Target, a DUF664 domain-containing protein from Streptomycetaceae: MTEFEDSWLVDAIWRATDLTRAYLSQNRIQVETCLAGLGTGRLERVLAWLVLEHDELFERLGEPSMAVRDLDVVAALSPVENEFATAVAVRRVAAQETGLTAALGDLALPDQVHAVTVCTVVMALEALGRVRALEEVDAKAVEYERMGHPRPYPVI

Starting binder, a 123-residue nanobody (VHH): EVQLVESGGGVVQPGRSLRLSCAASGFKLRGSIMHWVRQAPGKGLEWIGNIFGLNLTNYNPSLKSLVTISRDDSTNTLYLQMNSLRAEDTAIYYCARQDRRNIPRSVEDLEYWGKGTLVTVSS

Predicted complex (target, then binder):
């Protein structure tokens, strides 16, 4: 039966994956376009998935600190309209002034999506390096396709 | 090491409310997709809803107006609030964890299940 097979969940998984890859690849155009046209409900699902991915990595790496150097470079990839709010929130997390959930609490939904992604990307770059981090993202994409859940939207 | 323990079941009169709890150990609820599922006597499993991420909830449309799922990350406890209970809500209620690396096709594919807690709605 399909009660769990939520087309929005599969869409959210792929949007989250593509966004993470876009940041890791430093592809600012794809960072801007990956979420284009998504309404509130779809963005909420993307955010929920990104938080799961963030928390898995955070726990697996032993709850690491973030380096400010990598944070600024990664946050600068955010769309212009999101960049300031994203950078402020991520800096508060990196400074250990607040946890991720609290830092996201005052942000608009698109800013929350970018902020959590930046945190994940900074952790991945610090712990794995760009090549290994991209390999992990690409391996997840292959796994979703193997499970019968190909990307449900055209790649642009 | 992974354990899910439901509680809060019992006999309740129709029209009343009841809150069920699911205490998790061996993993963090915040990092998981958590589900509530029930099984009425002589029936199959019925999905109630789930919660994941920053408290994003999804509900079975037939139950949406009657139930609320919530999570307390500080106590690692999942909750199911049920309102306006009816005799047909009599069931064993389970919490279950979805493996985030697997997209299940049905409720039977959930990886870890609690023992369940019985709710009997009886006048």

The site centres on a target helix whose hydrophobic face, including A48, V51 and L52, lies between R45 and the acidic E53, D55 and E56. Binder I33 in CDR1 and F52, L54 and L56 in CDR2 cover this face, while binder R30 and R100 pair with the acids. CDR3 also reaches target I13 and H149, and joins binder H35 and W47 around F4 in the target's N-terminal loop.

All structures and outcomes here are computed predictions, not experimental results. Numbering is sequential along each chain and follows no antibody scheme. Each variant is built on the template, the best design up to that point.

In comparison to the starting template, the binder carrying I33->D + F52->G shows a large loss of predicted affinity. In the template, both residues rest on target L52, and F52 also covers target L9 and A48. The variant yields no reliable model of the complex. Putting a charge against a hydrophobic surface and deleting an aromatic ring could each be costly, and their effects cannot be separated.

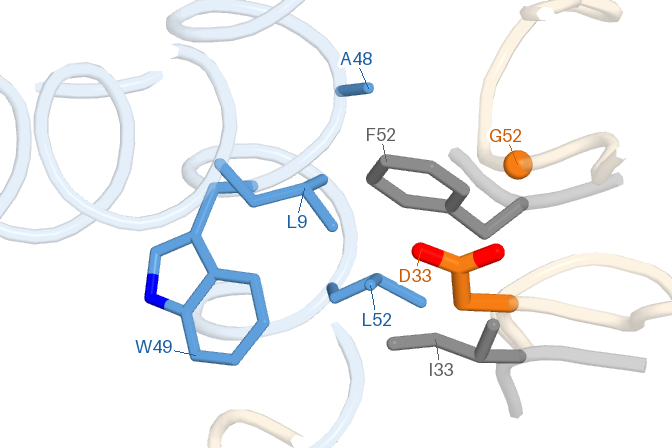
I33->D + F52->G beside target L9, A48, W49 and L52, with old side chains in gray, new ones in orange and target residues in blue. Throughout, dashed lines are the polar contacts of just the one model drawn; only those that persist from model to model count as bonds in the text.

When N102->L is introduced into the template, predicted binding is essentially unchanged. This CDR3 position only grazes target M147, whether it holds asparagine or leucine, so the added hydrophobic surface probably has little to bury itself against. Binder W47 and N60 pick up target M1, while binder L110 leaves target F4. The template keeps N102.

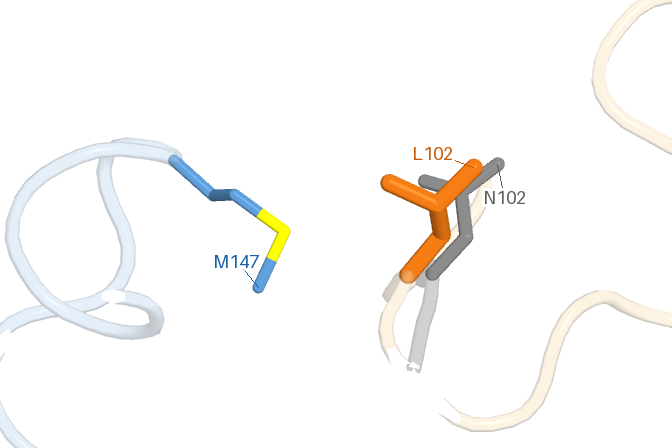
N102->L beside target M147.

N58->V + R100->I: predicted binding improves over the template. In CDR2, N58 hydrogen-bonds to target R45, whereas valine only brushes target D6 and R45. In CDR3, R100 forms salt bridges with target E53 and E56 but lies near the like charge of target K140. Isoleucine instead lies against target W49, L52, E53 and E56, and binder R101 takes over the bridge to E56. Added hydrophobic packing with an ion pair preserved is a plausible explanation, though this variant isolates neither replacement. Both enter the template.

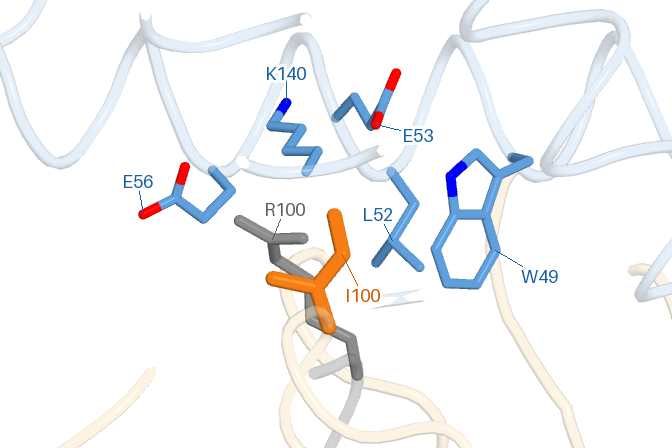
R100->I among target W49, L52, E53, E56 and K140.

L54->D is expected to weaken binding. The CDR2 leucine sits on target L47 and V51, while aspartate finds no lasting partner, and the bridge from binder R101 to target E56 also disappears. A short, charged side chain presumably prefers water to this nonpolar patch. L54 stays.

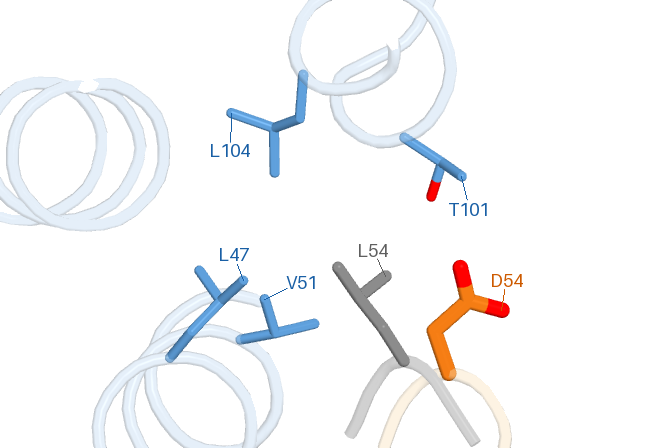
L54->D near target L47, V51, T101 and L104.

Engineered into the template, R101->Y preserves predicted binding. This CDR3 arginine pairs with target E56 but is also close to the positive target R60. Tyrosine gives up the salt bridge, hydrogen-bonds to R60 and leans on target K140. Nearby, binder I100 gains a backbone hydrogen bond to target Y144 and loses contact with target W49. The gains and losses appear to cancel, and the replacement is not carried forward.

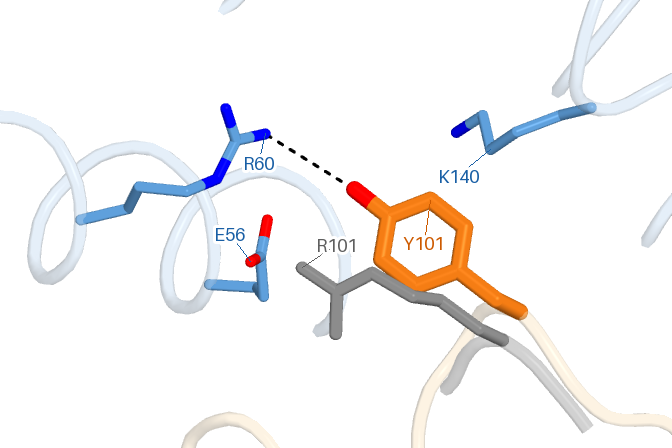
R101->Y with target E56, R60 and K140.

N55->G + V107->I in the binder: likely a better binder than the template, by prediction. Position 55 in CDR2 has no stable target contact before or after, and position 107 in CDR3 meets target F4 with either side chain. Binder L56 regains contact with target E44, though binder K28 and F52 lose some contacts. Isoleucine may fill the space beside F4 better, or glycine may ease the CDR2 turn, but the contacts do not settle the cause. This variant becomes the template.

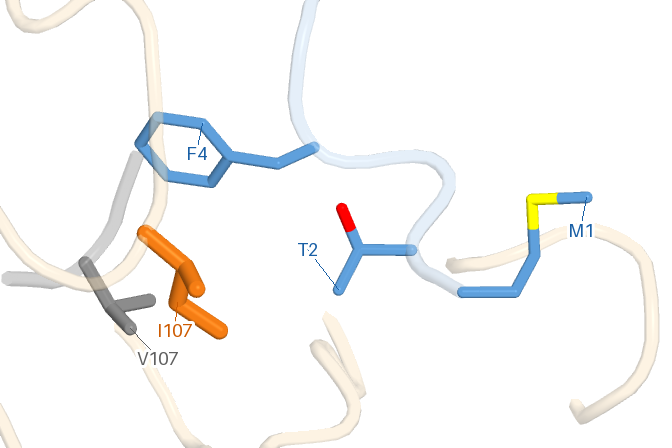
V107->I beside target M1, T2 and F4.

Compared with this template, the binder carrying I100->L + R101->Y shows a large loss of computed affinity. Leucine keeps target W49 and L52 but no longer reaches E56. Tyrosine rests on target K140, with neither the arginine's bridge to E56 nor the hydrogen bond to target R60 seen earlier. Since R101->Y alone is tolerated in the previous template, the cost may lie in leucine's shape or in both positions releasing E56 together.

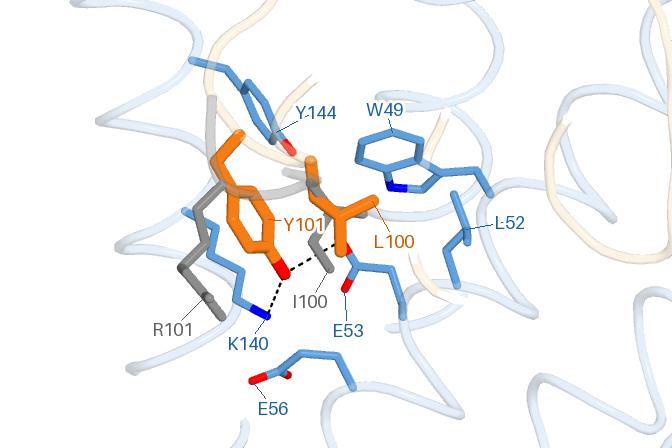
I100->L + R101->Y with target W49, L52, E53, E56, K140 and Y144.

When L54->A + I100->Y is introduced, modelled binding is greatly weakened. Alanine still touches target V51, and tyrosine keeps target W49, L52 and E56 while adding contact with E53 and a hydrogen bond to E56. The contacts alone do not explain the drop. Alanine may bury too little surface, or the ring may fit poorly where isoleucine sits. Neither replacement is kept.

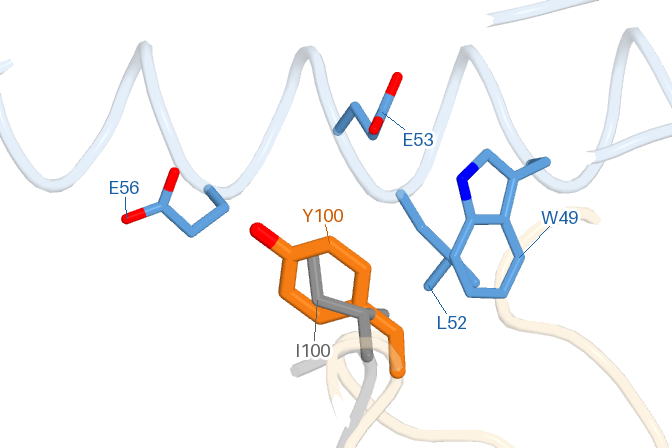
I100->Y against target W49, L52, E53 and E56.

V58->D: predicted binding holds steady versus the template. Valine sits at the fringe of target D6 and R45, and aspartate turns that light contact into a salt bridge with R45. The cost of stripping water from the charges, or the nearness of the acidic D6, may offset the new pair. The template keeps valine.

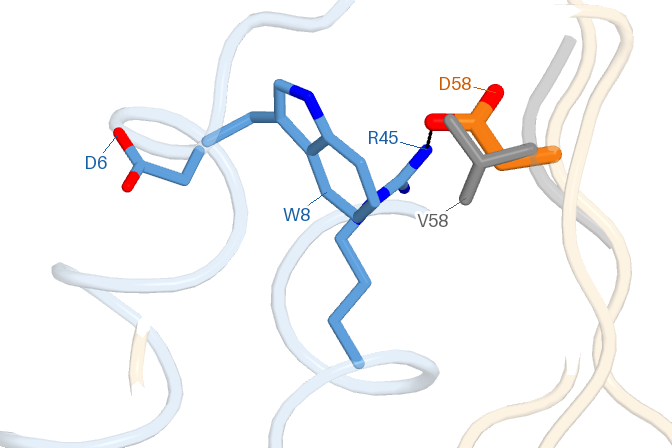
V58->D near target D6, W8 and R45.

V58->W is expected to weaken binding. Tryptophan lies against target R45 more fully than valine does, but binder L56 loses its own contact with R45, and binder R30 loses its bridge to target D55. With valine and aspartate about equal here, the likely difficulty is bulk that disturbs neighbouring contacts.

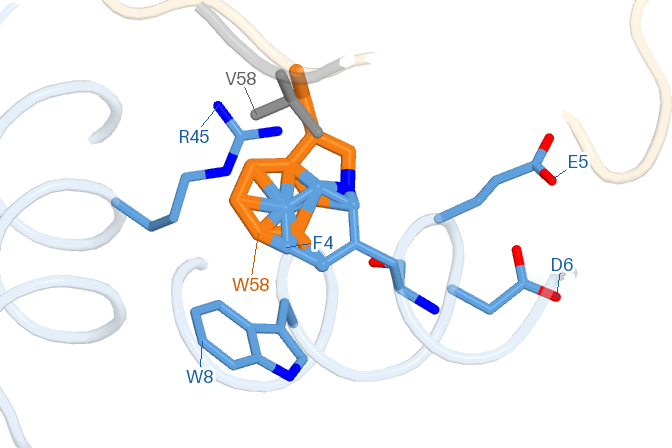
V58->W with target F4, E5, D6, W8 and R45.

Engineered into the template, R101->V sharply loosens predicted binding. The salt bridge to target E56 goes, and valine offers only a glancing contact with target M147. Tyrosine loses the same bridge without penalty when tried alone, but it finds other partners. Valine is probably too short to compensate in that way, so R101 stays.

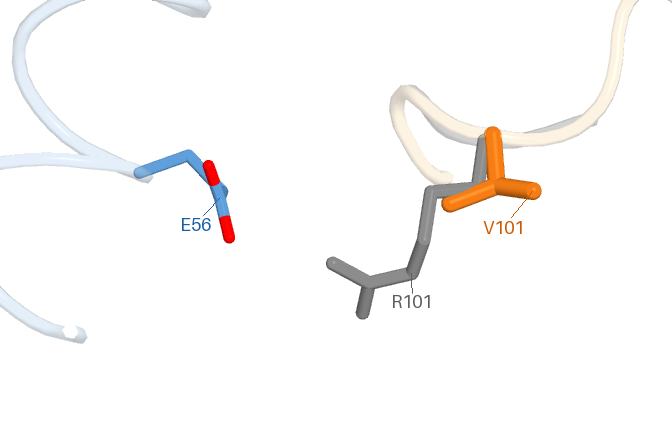
R101->V near target E56.

L54->G + I103->P in the binder: predicted to be a far poorer binder than the template. L54 normally covers target V51, while I103 in CDR3 nestles among target I13, Y144, M147 and H149 and makes a backbone hydrogen bond to H149. The variant cannot be placed on the target with confidence. Glycine removes a hydrophobic side chain, and proline restricts the backbone and lacks an amide hydrogen, so either or both could be responsible.

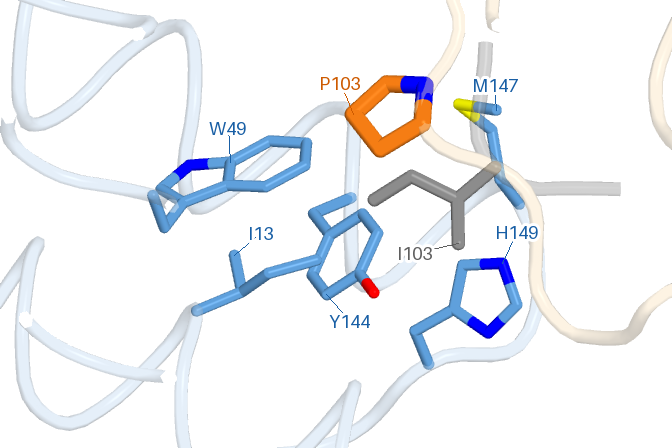
I103->P among target I13, W49, Y144, M147 and H149.

In comparison to the template, the binder carrying S106->Y shows a gain in predicted affinity. The CDR3 serine hardly reaches target F4, whereas tyrosine lies along target M1, T2 and E3. Its neighbours engage too: binder R105 pairs with target E3, binder I107 makes a backbone-to-backbone hydrogen bond with target T2, and binder E108 meets target M1. The broad ring seems to give the target's N-terminus a surface on which to settle alongside CDR3. S106->Y joins the template.

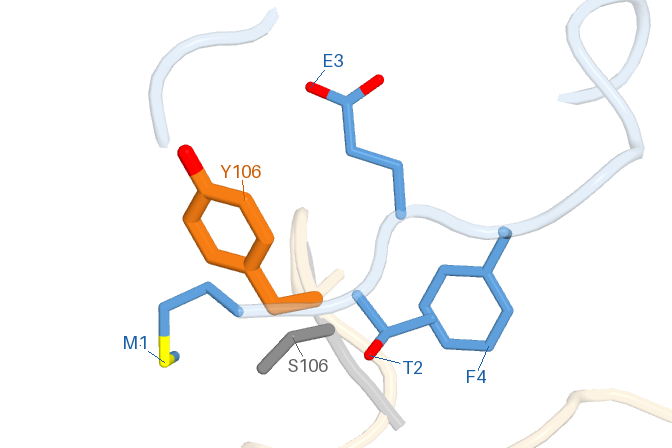
S106->Y beside target M1, T2, E3 and F4.

When G53->V is introduced, predicted binding is severely weakened. This CDR2 glycine lies just within reach of target A48, V51 and L52, and with valine no dependable bound arrangement emerges. There may be no room for a branched side chain so near the helix, or the loop may need a backbone shape that glycine allows. G53 stays.

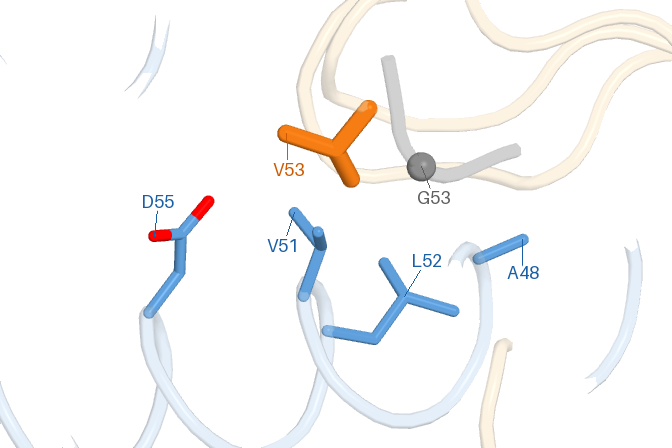
G53->V facing target A48, V51, L52 and D55.

L54->G + I100->R: computed binding deteriorates steeply versus the template. Leucine's packing against target V51 and T101 dwindles to a faint touch on V51. Arginine, back at position 100, meets target L52 and E56 but misses W49 and does not recover its original salt bridges. Binder F52 also loses target L52, and binder R101 its bridge to target E56. Thinner hydrophobic cover along the helix is a likely cause, though the cost cannot be divided between the replacements.

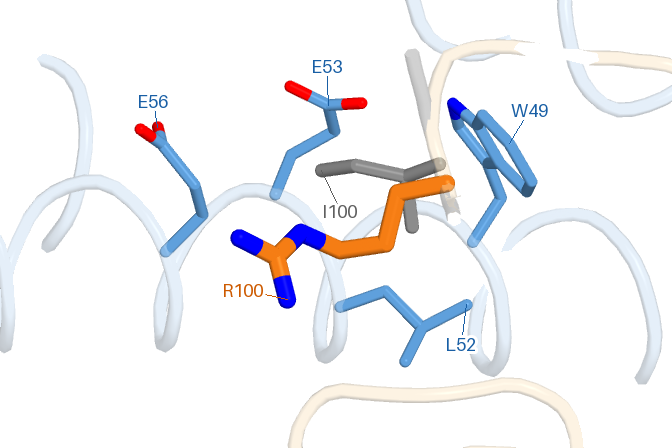
I100->R against target W49, L52, E53 and E56.

I100->V + I103->V is expected to weaken binding. Each CDR3 side chain loses one carbon yet keeps its target partners: W49, L52 and E56 for position 100, and I13, Y144, M147 and H149 for position 103. The backbone hydrogen bond to H149 survives, but the bridge from binder R101 to target E56 does not. The valines probably fill the same spaces less snugly, and both isoleucines are retained.

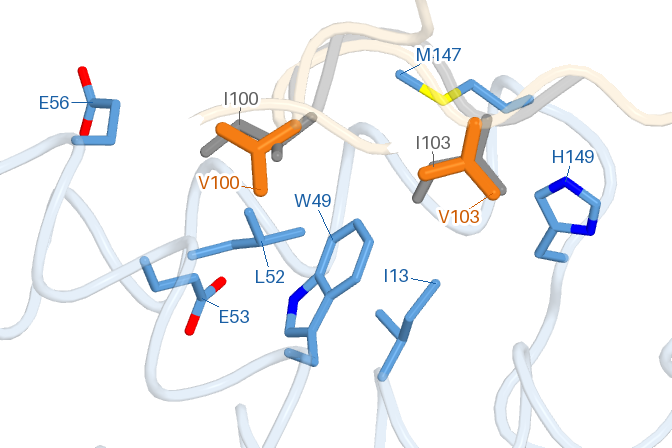
I100->V + I103->V with target I13, W49, L52, E53, E56, M147 and H149.

Engineered into the template, G31->S + F52->W greatly loosens modelled binding. Position 31 in CDR1 only skims target L52 either way. Tryptophan keeps the phenylalanine's contacts with target L9, A48 and L52 and extends to R45 and W49. Meanwhile binder L54 shifts from target T101 to L47, and binder L56 leaves target E44. The larger ring may push CDR2 out of position, although losing the glycine could matter as well.

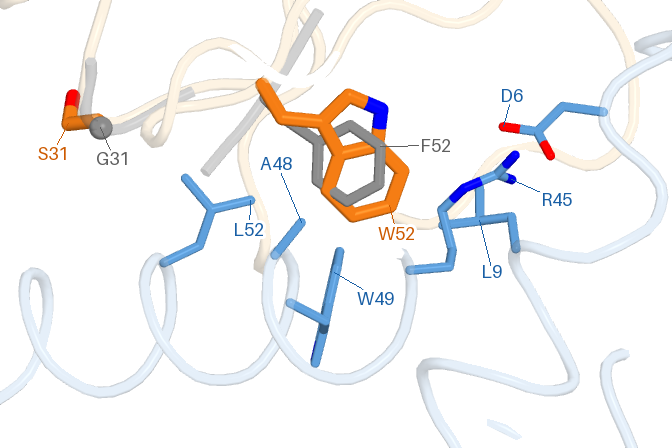
G31->S + F52->W with target D6, L9, R45, A48, W49 and L52.

P104->S in the binder: expected to be a much poorer binder than the template. The CDR3 proline presses against target F4, while serine makes only marginal contact with target F4 and H149. Binder L54, R101 and Y106 also lose interactions with target T101, E56 and T2, respectively. Such scattered losses suggest that proline holds the loop in shape as well as supplying a nonpolar surface. P104 stays.

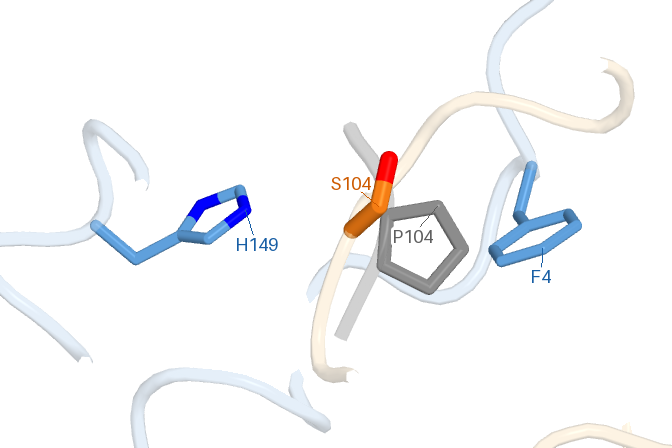
P104->S beside target F4 and H149.

The best design overall carries N55->G + N58->V + R100->I + S106->Y + V107->I. It is predicted to bind far better than the starting nanobody, and its interface is modelled with confidence.

Final binder: EVQLVESGGGVVQPGRSLRLSCAASGFKLRGSIMHWVRQAPGKGLEWIGNIFGLGLTVYNPSLKSLVTISRDDSTNTLYLQMNSLRAEDTAIYYCARQDIRNIPRYIEDLEYWGKGTLVTVSS

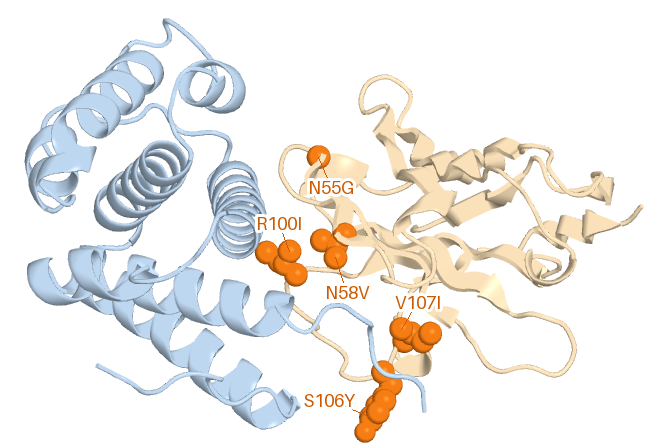
The whole final complex, with the target in pale blue, the binder in pale orange and the side chains that differ from the start as orange spheres.

The predictions favor a binder that covers the target's helical face, from A48 to L52, with closely fitted hydrophobic side chains. Binder I33, F52, L54, L56 and I100 do this, with glycine kept at 53. At the acidic rim, binder R30 pairs with target D55 and binder R101 with target E56. Position 101 appears to need a side chain long enough to reach a partner, as arginine and tyrosine can.

In the rest of CDR3, they favor isoleucine at 103 against target I13, Y144, M147 and H149, proline at 104 and an aliphatic residue at 107 against target F4, and tyrosine at 106 along the target's first residues. Binder position 58 accepts valine or aspartate, and 102 accepts asparagine or leucine.

They argue against aspartate at binder position 54, valine at 53 or 101, tryptophan at 58 and serine at 104. Paired replacements also advise caution in changing the size or shape of binder F52, L54, I100 and I103. An added contact or salt bridge does not by itself improve predicted binding to this target, so a new side chain is most promising where it extends the interface and leaves the existing packing intact.